Target, an RNA-binding protein from the Terrabacteria group: MSIDGDVIRLGQFLKLADVVEAGSEVKAVLASGSVSVNGEVETRRGRQLRPGDEVTLPGEQLRVG

Starting binder, an antibody Fv: VH: QVQLVQSGAEVKKPGASVKVSCKASGYTSTQRSIHWVRQAPGQGLEWMGRIVPRNGDTKYAPRLQDRVTMTRDTSTSTVYMELSSLRSEDTAVYYCARYAYGPLDAPDYWGQGTTVTVSS VL: DVVMTQSPLSLPVTLGQPASISCKSSQSLLDSDGIIDLNWFQQRPGQSPRRLIYEASNRLSGVPDRFSGSGSGTDFTLKISRVEAEDVGVYYCMQDLERPFTFGQGTRLEIK

Modelled complex:
């Protein structure tokens, strides 16, 4: 996944990666503790991501480009 | 650039099935979900469901889930929506769409629409 | 299902004048993190729908800045600061908080 100079939020990123598509699902996935950003569990859909950040899910590892 | 091209108009009798195709080009089709939305004549928009082409995963609107099936063919970058047991109220324009999800993913891309007419 | 209710359903406007469209949801679309699951679409005559606004107030790329979205909770507004001839069409709000995603009934904008 890549961004072109803009800030993307974690919830938007998960939708863009086809992990989820409904806002309620984003909340549920994050609340489960199964998502990490740069090795730390993140539960906020508003967490800002920067180029180079790594988002980890069960079975997936995605880099913000 | 990015295009979603749908199959042509169809005329069907009640009780038949229709299968509408949506061929993606200009991007890697397995990377993005495709949603289906329909619009009856003079009416608003109704979300029908979506398919994830990468793995074939589907979610359908509960009102339609007994009659709708979405499939994909990754070798041709095409997704399909099939609606069975057609009724006159299924007469509509059917759209496929790739939705935008934030600043990097604009704009949405929509197919041109496929008119399905169900009449005796 | 989340019910989306628009007003007015018909909106005649003089060229160059502002237009305002209201949308109400049957439940809050506001997340605890401040994210709002509300979108605005435009459908020009004979064309496919086009999204203008995501997350209540963010314009998609290529959408003119005369379009602005506002609101929170259950009450939302789309504004066009100065209507142009190309703005004729039907405008829909849509929630993507919960499946099935649901649209308002639409507001037909016409030049009078």
């Amino acid at each position: 996944m890549s961004i072109d100079g803009d800030v993307i939020r974690l919830g938007q990123f998960l939708k863009l990666a086809d992990v989820v598509e409904a806002g309620s699902e984003v909340k549920a996935v994050l609340a489960s503790g199964s998502v990490s950003v740069n090795g730390e569990v993140e539960t906020r859909r508003g967490r800002q991501l920067r180029p180079g950040d790594e988002v980890t899910l069960p079975g997936e590892q995605l880099r913000v480009g | 650039q990015v295009q979603l091209v749908q199959s042509g108009a169809e005329v069907k009798k009640p009780g038949a099935s229709v299968k509408v195709s949506c061929k993606a080009s200009g991007y890697t089709s397995t990377q993005r979900s495709i949603h289906w939305v329909r619009q009856a004549p003079g009416q608003g928009l109704e979300w029908m469901g979506r398919i994830v082409p990468r793995n074939g995963d589907t979610k359908y609107a509960p009102r339609l889930q007994d009659r709708v099936t979405m499939t994909r063919d990754t070798s041709t970058s095409t997704v399909y929506m099939e609606l069975s047991s057609l009724r006159s109220e299924d007469t509509a324009v059917y759209y496929c769409a790739r939705y935008a999800y934030g600043p990097l993913d604009a704009p949405d891309y929509w197919g041109q629409g496929t008119t399905v007419t169900v009449s005796s | 299902d989340v019910v989306m209710t628009q007003s007015p359903l018909s909106l005649p406007v003089t060229l160059g004048q502002p237009a305002s469209i209201s949308c109400k949801s049957s439940q809050s679309l506001l997340d605890s993190d401040g994210i709002i699951d509300l979108n605005w679409f435009q459908q020009r005559p004979g064309q496919s729908p086009r999204r203008l606004i995501y997350e209540a107030s963010n314009r998609l790329s290529g959408v003119p800045d005369r379009f602005s979205g506002s609101g929170s909770g259950t009450d939302f507004t789309l504004k066009i600061s100065r209507v142009e001839a190309e703005d004729v069409g039907v405008y829909y709000c849509m929630q993507d908080l919960e499946r099935p995603f649901t649209f308002g009934q639409g507001t037909r904008l016409e030049i009078k």

The site spans helices and loops of the target, with a basic group (Arg9, Lys15, Lys27, Arg44, Arg45) and an acidic one (Asp18, Glu21, Glu25), plus the small residues Ala22, Gly23 and Ser24. Binder residues carry H: or L: for the heavy or light chain and are numbered sequentially along each, while target residues have no prefix. Nothing here is measured; every structure and outcome is predicted. Each design is built on and compared with the reference, the best binder so far.

True or false: histidine in place of L:Asp37, with leucine in place of L:Phe101, strengthens binding.

Result: False; predicted binding gets far weaker. In the reference, L:Asp37 forms salt bridges with Lys15 and Arg45, and L:Phe101 rests against Glu21 and Ala22. The variant cannot be placed reliably on the target. Losing a negative charge between two basic residues is a plausible cause, though the smaller leucine may contribute.

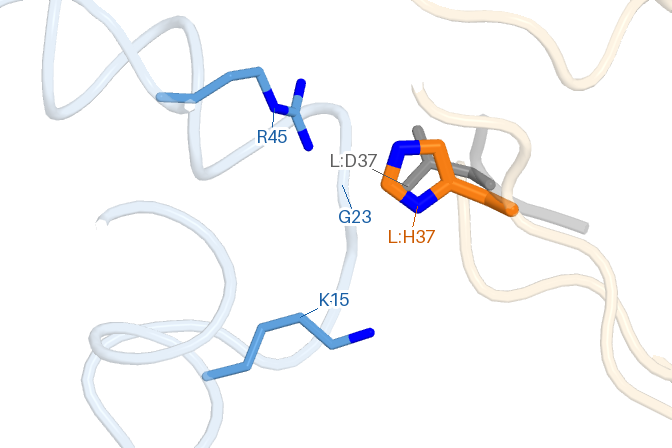
Histidine (orange) in place of L:Asp37 (gray), with target residues Lys15, Gly23 and Arg45 in blue. The close-ups each come from a single predicted structure, whose polar contacts are dashed; a bond that most other predictions lack is treated as absent in the text.

With lysine in place of H:Arg54, tyrosine in place of H:Leu104 and asparagine in place of L:Ile35, how well does this binder bind?

Result: Probably less well than before. H:Arg54 only grazes the target, whereas H:Leu104 lies against Ile3 and Asp4, and L:Ile35 against Arg9 and Arg45. Swapping these two aliphatic side chains for more polar ones may spoil their packing, but there is no dependable model of the new complex to show it.

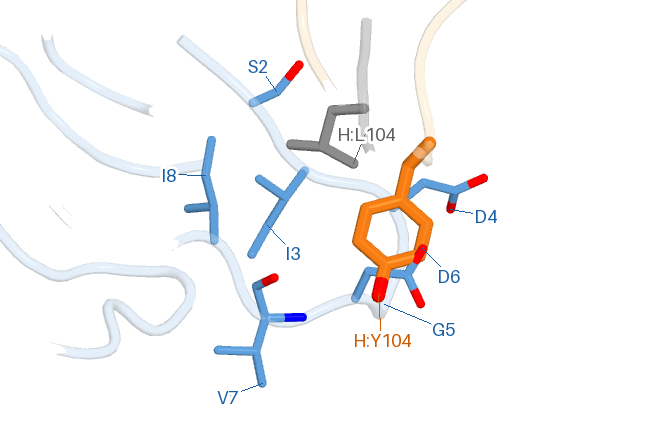
Tyrosine in place of H:Leu104, laid onto the earlier design's pose beside target residues Ser2 to Ile8.

Determine whether binding rises with phenylalanine in place of H:Tyr101 and isoleucine in place of L:Phe101.

Result: No, it is predicted to fall. H:Tyr101, which sits against Lys15 and Leu16, loses its hydroxyl, and the light chain loses the ring covering Glu21 and Ala22. Either could matter, and the new contacts are uncertain.

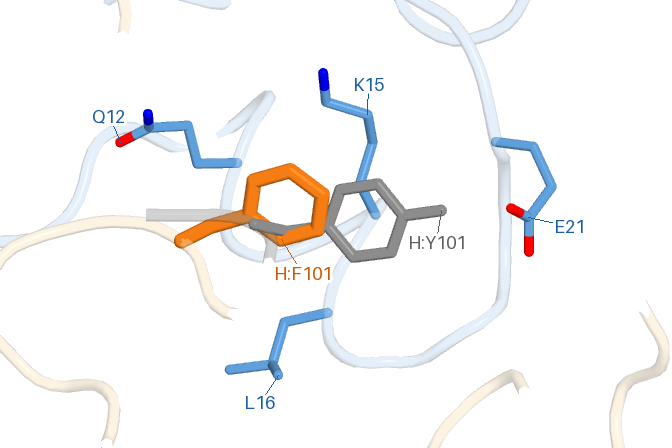
Phenylalanine in place of H:Tyr101, with the target's Gln12, Lys15, Leu16 and Glu21.

I'm considering the design with serine in place of L:Asp31 and leucine in place of L:Arg99. Does it bind better or worse than the reference?

Result: Neither; predicted binding is about the same. Serine keeps the aspartate's contact with Lys27 but gives up its salt bridge to Arg45. Leucine trades the arginine's salt bridges with Glu21 and Glu25 for contact with Ala22. Elsewhere, H:Lys59 pairs with Glu25, and L:Glu55 stops packing against Gln12. Gains and losses seem to cancel, and neither mutation is kept.

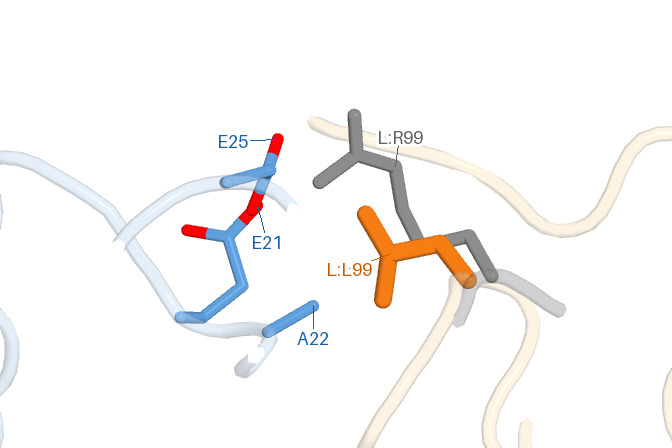
Leucine in place of L:Arg99, with the target's Glu21, Ala22 and Glu25.

Would ordering phenylalanine in place of L:Ile35 and glycine in place of L:Arg99 give me a better binder?

Result: No, a worse one is expected. Glycine cannot pair with Glu21 and Glu25 as arginine does, or meet Ala22 as leucine can, and phenylalanine may be too bulky beside Arg9 and Arg45. Both ideas are inferences, since the variant's position on the target is unresolved.

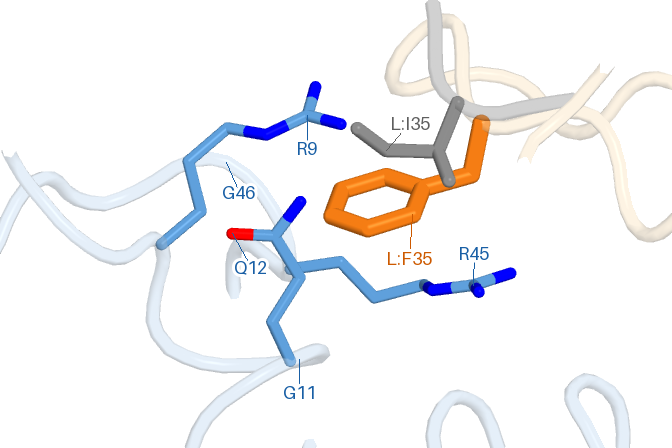
Phenylalanine in place of L:Ile35, with target residues including Arg9, Gln12 and Arg45.

True or false: methionine in place of H:Arg32, with glutamine in place of L:Asp37, strengthens binding.

Result: False; computed binding is much weaker. H:Arg32 merely brushes Leu16 and Asp18, so suspicion falls on L:Asp37, whose salt bridges to Lys15 and Arg45 a neutral amide cannot reproduce. No trustworthy pose emerges to check this.

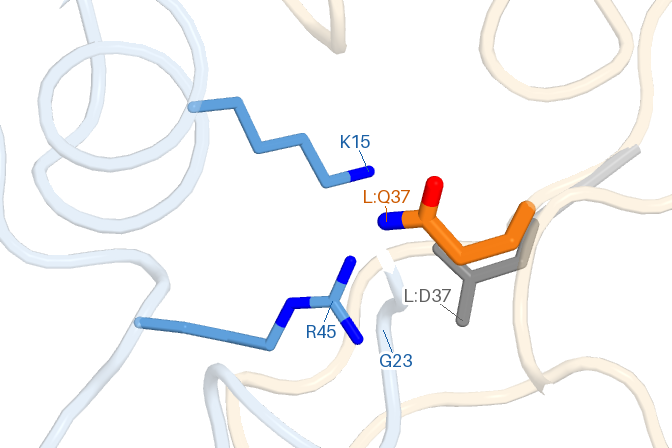
Glutamine in place of L:Asp37, laid onto the earlier design's pose with the target's Lys15, Gly23 and Arg45.

With serine in place of H:Asp105 and methionine in place of L:Ile35, how well does this binder bind?

Result: Probably about as well as before. Serine loses the aspartate's contact with Leu16, while methionine keeps the isoleucine's contacts with Arg9 and Arg45 and also reaches Gln12. A flexible, nonpolar side chain appears acceptable there. The starting binder remains the reference.

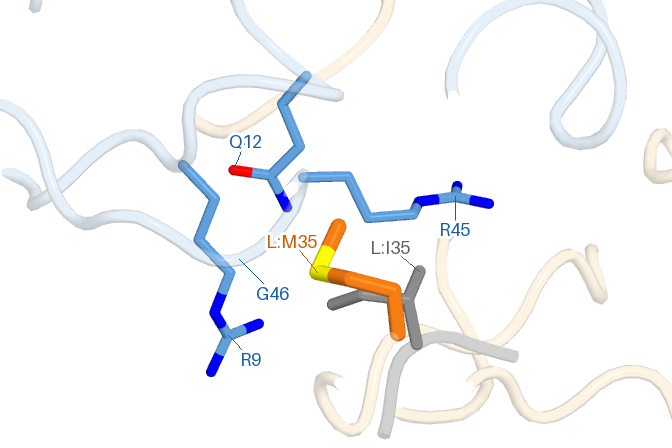
Methionine in place of L:Ile35, with the target's Arg9, Gln12, Arg45 and Gly46.

Determine whether binding rises with serine in place of H:Arg50 and arginine in place of H:Tyr101.

Result: No, it stays roughly flat in the prediction. The salt bridge from H:Arg50 to Glu21 becomes a serine hydrogen bond, and the new arginine only skims the target where tyrosine lay against Lys15 and Leu16. The binder shifts: H:Ser33 loses its hydrogen bonds to Asp18 and H:Pro103 leaves Asp6, while H:Gln31 meets Glu60 and H:Arg32 settles against Asp18 and Val19. The new contacts may offset the losses, but the design is not carried forward.

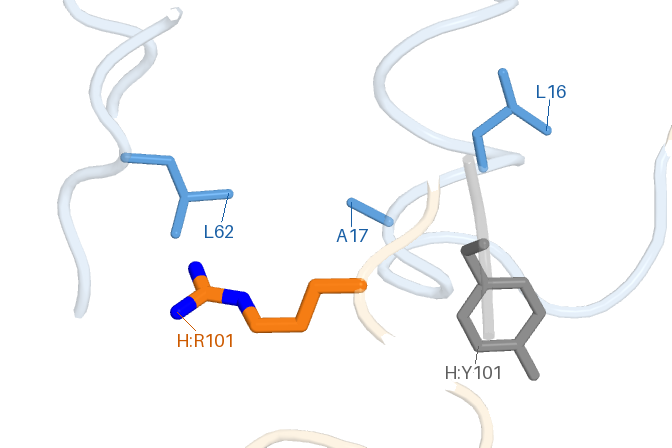
Arginine in place of H:Tyr101, with the old binder laid onto the new pose beside the target's Leu16, Ala17 and Leu62.

I'm considering the design with isoleucine in place of H:Val52 and glutamate in place of L:Asp33. Does it bind better or worse than the reference?

Result: Better; predicted binding improves greatly. Each side chain grows by one carbon. Isoleucine rests against Asp18, which valine hardly reaches. Glutamate keeps the contacts with Arg44 and Arg45, including the hydrogen bond to the Arg45 backbone, and adds a bond to the Gly46 backbone. Packing is lost between H:Pro103 and Asp6 and between L:Asp31 and Arg45. Extra reach with unchanged chemistry probably explains the gain, though the credit cannot be divided. This design becomes the reference.

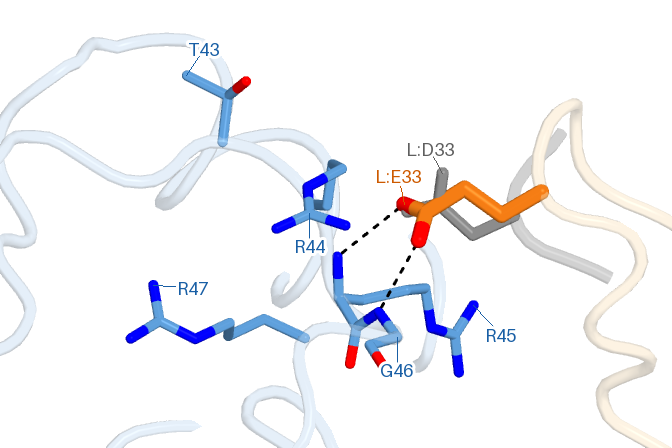
Glutamate in place of L:Asp33, with target residues Thr43 to Arg47.

Would ordering isoleucine in place of L:Leu97 and leucine in place of L:Phe101 give me a better binder than I have now?

Result: No, a far worse one is predicted. L:Leu97 hydrogen-bonds through its backbone to Gly23 and Ser24, and isoleucine, branching closer to the backbone, might disturb that fit. The ring over Glu21 and Ala22 also disappears again. Neither explanation can be confirmed, as the modelled complex is unreliable.

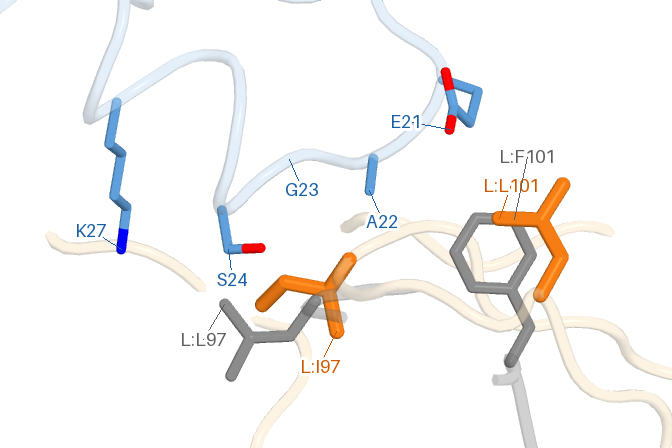
Isoleucine in place of L:Leu97 and leucine in place of L:Phe101, with the target's Glu21 to Ser24 and Lys27.

True or false: asparagine in place of H:Gly102, with threonine in place of L:Glu33, strengthens binding.

Result: False; modelled binding weakens sharply, and no clear binding arrangement is found. Threonine is uncharged and probably too short to reach the backbone of Arg45 and Gly46 as glutamate does. Asparagine also adds bulk where glycine lightly touches Gln12.

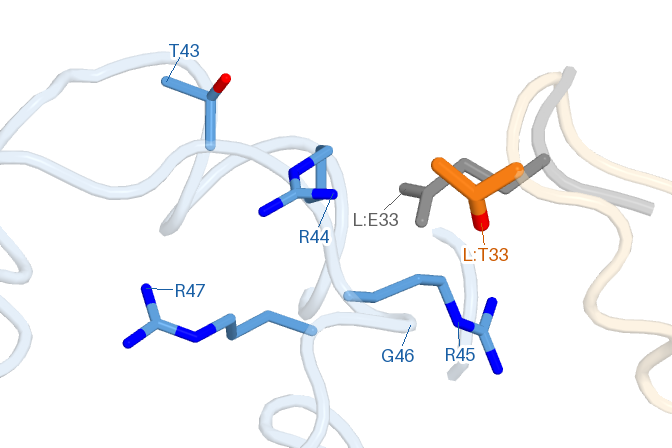
Threonine in place of L:Glu33, with target residues Thr43 to Arg47.

With glutamate in place of H:Gln31, tryptophan in place of H:Tyr99 and leucine in place of L:Arg99, how well does this binder bind?

Result: Probably better than before. Leucine again exchanges the salt bridges to Glu21 and Glu25 for contact with Ala22, and H:Lys59 again picks up Glu25. H:Glu31, like the glutamine, only grazes Asp18, and neither H:Tyr99 nor H:Trp99 makes lasting contact with the target. The same leucine appears earlier in a design with no net gain, so it cannot be credited alone. All three mutations enter the reference.

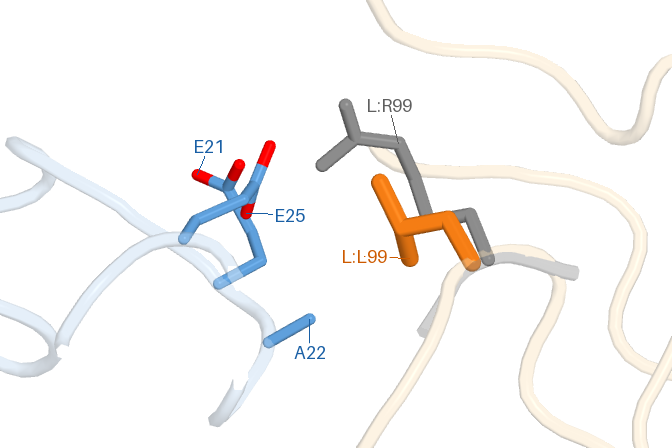
Leucine in place of L:Arg99, beside the target's Glu21, Ala22 and Glu25.

Determine whether binding rises with leucine in place of L:Tyr54 and lysine in place of L:Phe101.

Result: No, it is predicted to fall steeply. Lysine forms a salt bridge with Glu21 and a hydrogen bond to its backbone, but lacks the ring's contact with Ala22. The framework residue L:Tyr54 has only a faint contact with Gln12, which leucine loses. The new ion pair may not repay the cost of stripping water from a charge and removing aromatic packing, although the tyrosine could also have a structural role.

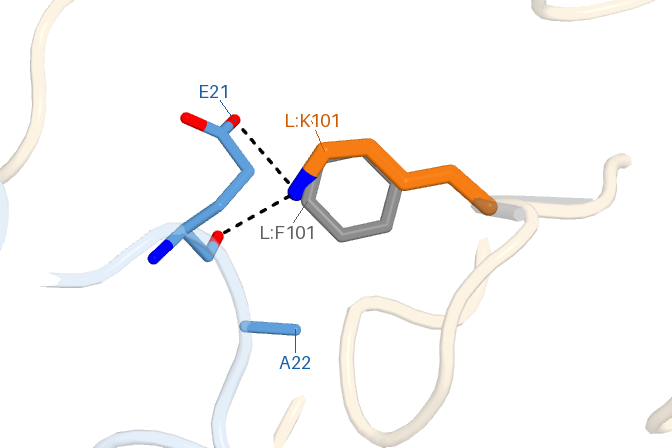
Lysine in place of L:Phe101, with the target's Glu21 and Ala22.

I'm considering leucine in place of H:Arg32, glutamine in place of L:Ile35 and histidine in place of L:Asp96. Does that design bind better or worse than the reference?

Result: Worse; expected binding drops a long way. In the reference, H:Arg32 lies against Leu16 and L:Ile35 against Arg45, while L:Asp96 pairs with Lys15 and bonds backbone to backbone with Gly23. Depriving Lys15 of its acidic partner is a likely cost, but with three mutations and an uncertain pose the blame stays open.

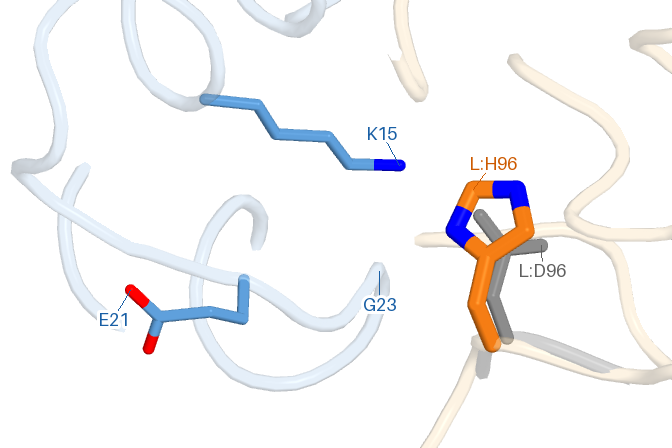
Histidine in place of L:Asp96, laid onto the earlier design's pose with the target's Lys15, Glu21 and Gly23.

Would ordering serine in place of L:Glu33 and leucine in place of L:Asp37 give me a better binder?

Result: No, the prediction is a much worse binder, with no settled position on the target. Both acids engage Arg45, L:Glu33 at its backbone and L:Asp37 through a salt bridge. Removing them together probably leaves this basic loop poorly held.

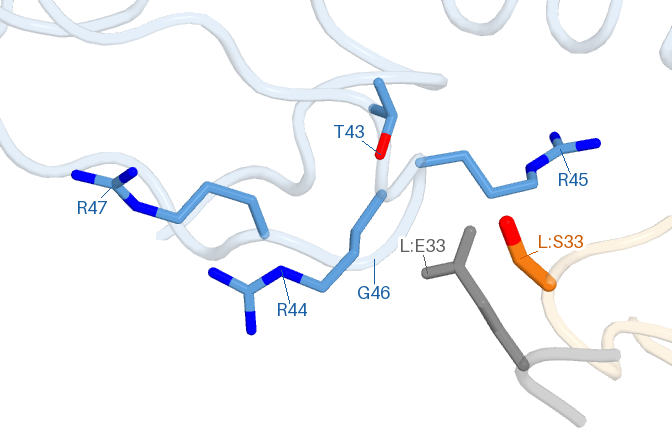
Serine in place of L:Glu33, with target residues Thr43 to Arg47.

True or false: serine in place of H:Pro107, with phenylalanine in place of L:Leu60, strengthens binding.

Result: True, predicted binding improves. These positions, in CDR-H3 and CDR-L2 respectively, make no consistent contact with the target before or after, so contacts do not explain the gain. An indirect effect on loop shape is possible. Both mutations join the reference.

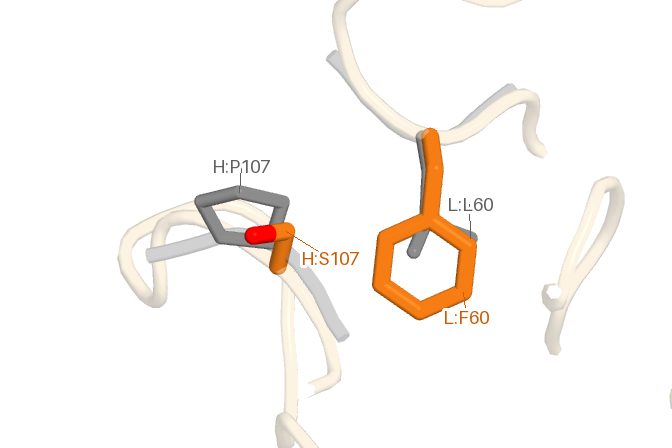
Serine in place of H:Pro107 and phenylalanine in place of L:Leu60, with no target residue near enough to draw.

With serine in place of H:Lys59 and glutamate in place of L:Asp37, how well does this binder bind?

Result: Probably far less well than before. Glutamate keeps the aspartate's salt bridge to Arg45, adds one to Lys15 and touches Gly23. Serine, however, loses the lysine's salt bridges to Glu21 and Glu25. That loss may be especially costly now that L:Arg99 is gone, or the longer acid may fit poorly despite its contacts. The reference is unchanged.

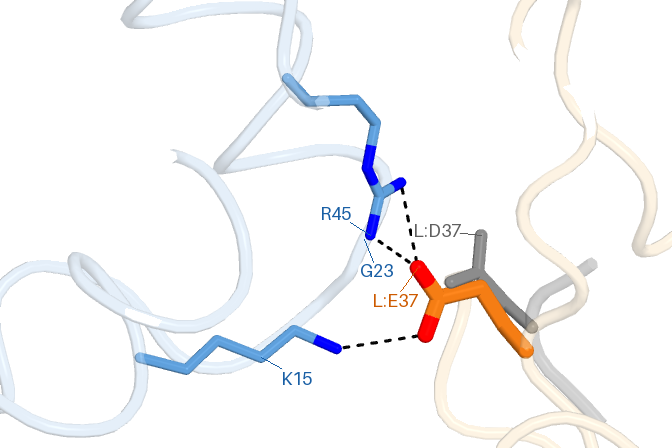
Glutamate in place of L:Asp37, with the target's Lys15, Gly23 and Arg45.

The best design overall carries H:Glu31, H:Ile52, H:Trp99, H:Ser107, L:Glu33, L:Phe60 and L:Leu99. It is predicted to bind far better than the start, and its interface is modelled with confidence.

Its sequence: VH: QVQLVQSGAEVKKPGASVKVSCKASGYTSTERSIHWVRQAPGQGLEWMGRIIPRNGDTKYAPRLQDRVTMTRDTSTSTVYMELSSLRSEDTAVYYCARWAYGPLDASDYWGQGTTVTVSS VL: DVVMTQSPLSLPVTLGQPASISCKSSQSLLDSEGIIDLNWFQQRPGQSPRRLIYEASNRFSGVPDRFSGSGSGTDFTLKISRVEAEDVGVYYCMQDLELPFTFGQGTRLEIK

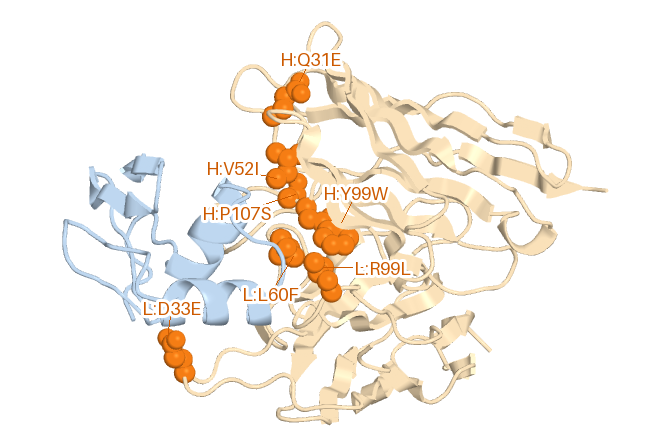
The whole final complex, with the target pale blue, the binder pale orange and the side chains that differ from the start as orange spheres.

What does this target want from a binder?

The predictions favor light-chain acids facing its basic residues: L:Glu33 reaching the backbone of Arg45 and Gly46, L:Asp37 paired with Arg45, and L:Asp96 paired with Lys15. Opposite its acidic residues, they favor a positive partner for Glu21 and Glu25, supplied by H:Lys59 with H:Arg50 alongside at Glu21, while H:Ser33 hydrogen-bonds to Asp18 and H:Ile52 packs beside it. They also favor nonpolar packing from the L:Phe101 ring over Glu21 and Ala22, L:Leu97 at Ser24, and L:Ile35 or a methionine beside Arg45. L:Asp31, L:Arg99 and H:Arg50 appear replaceable when other contacts compensate.

The predictions disfavor designs that remove the charge of L:Glu33, L:Asp37, L:Asp96 or H:Lys59, or that replace L:Phe101 with an aliphatic or charged side chain. An added salt bridge is no guarantee of a gain. Because every design changes several residues at once, these preferences are inferred from combinations.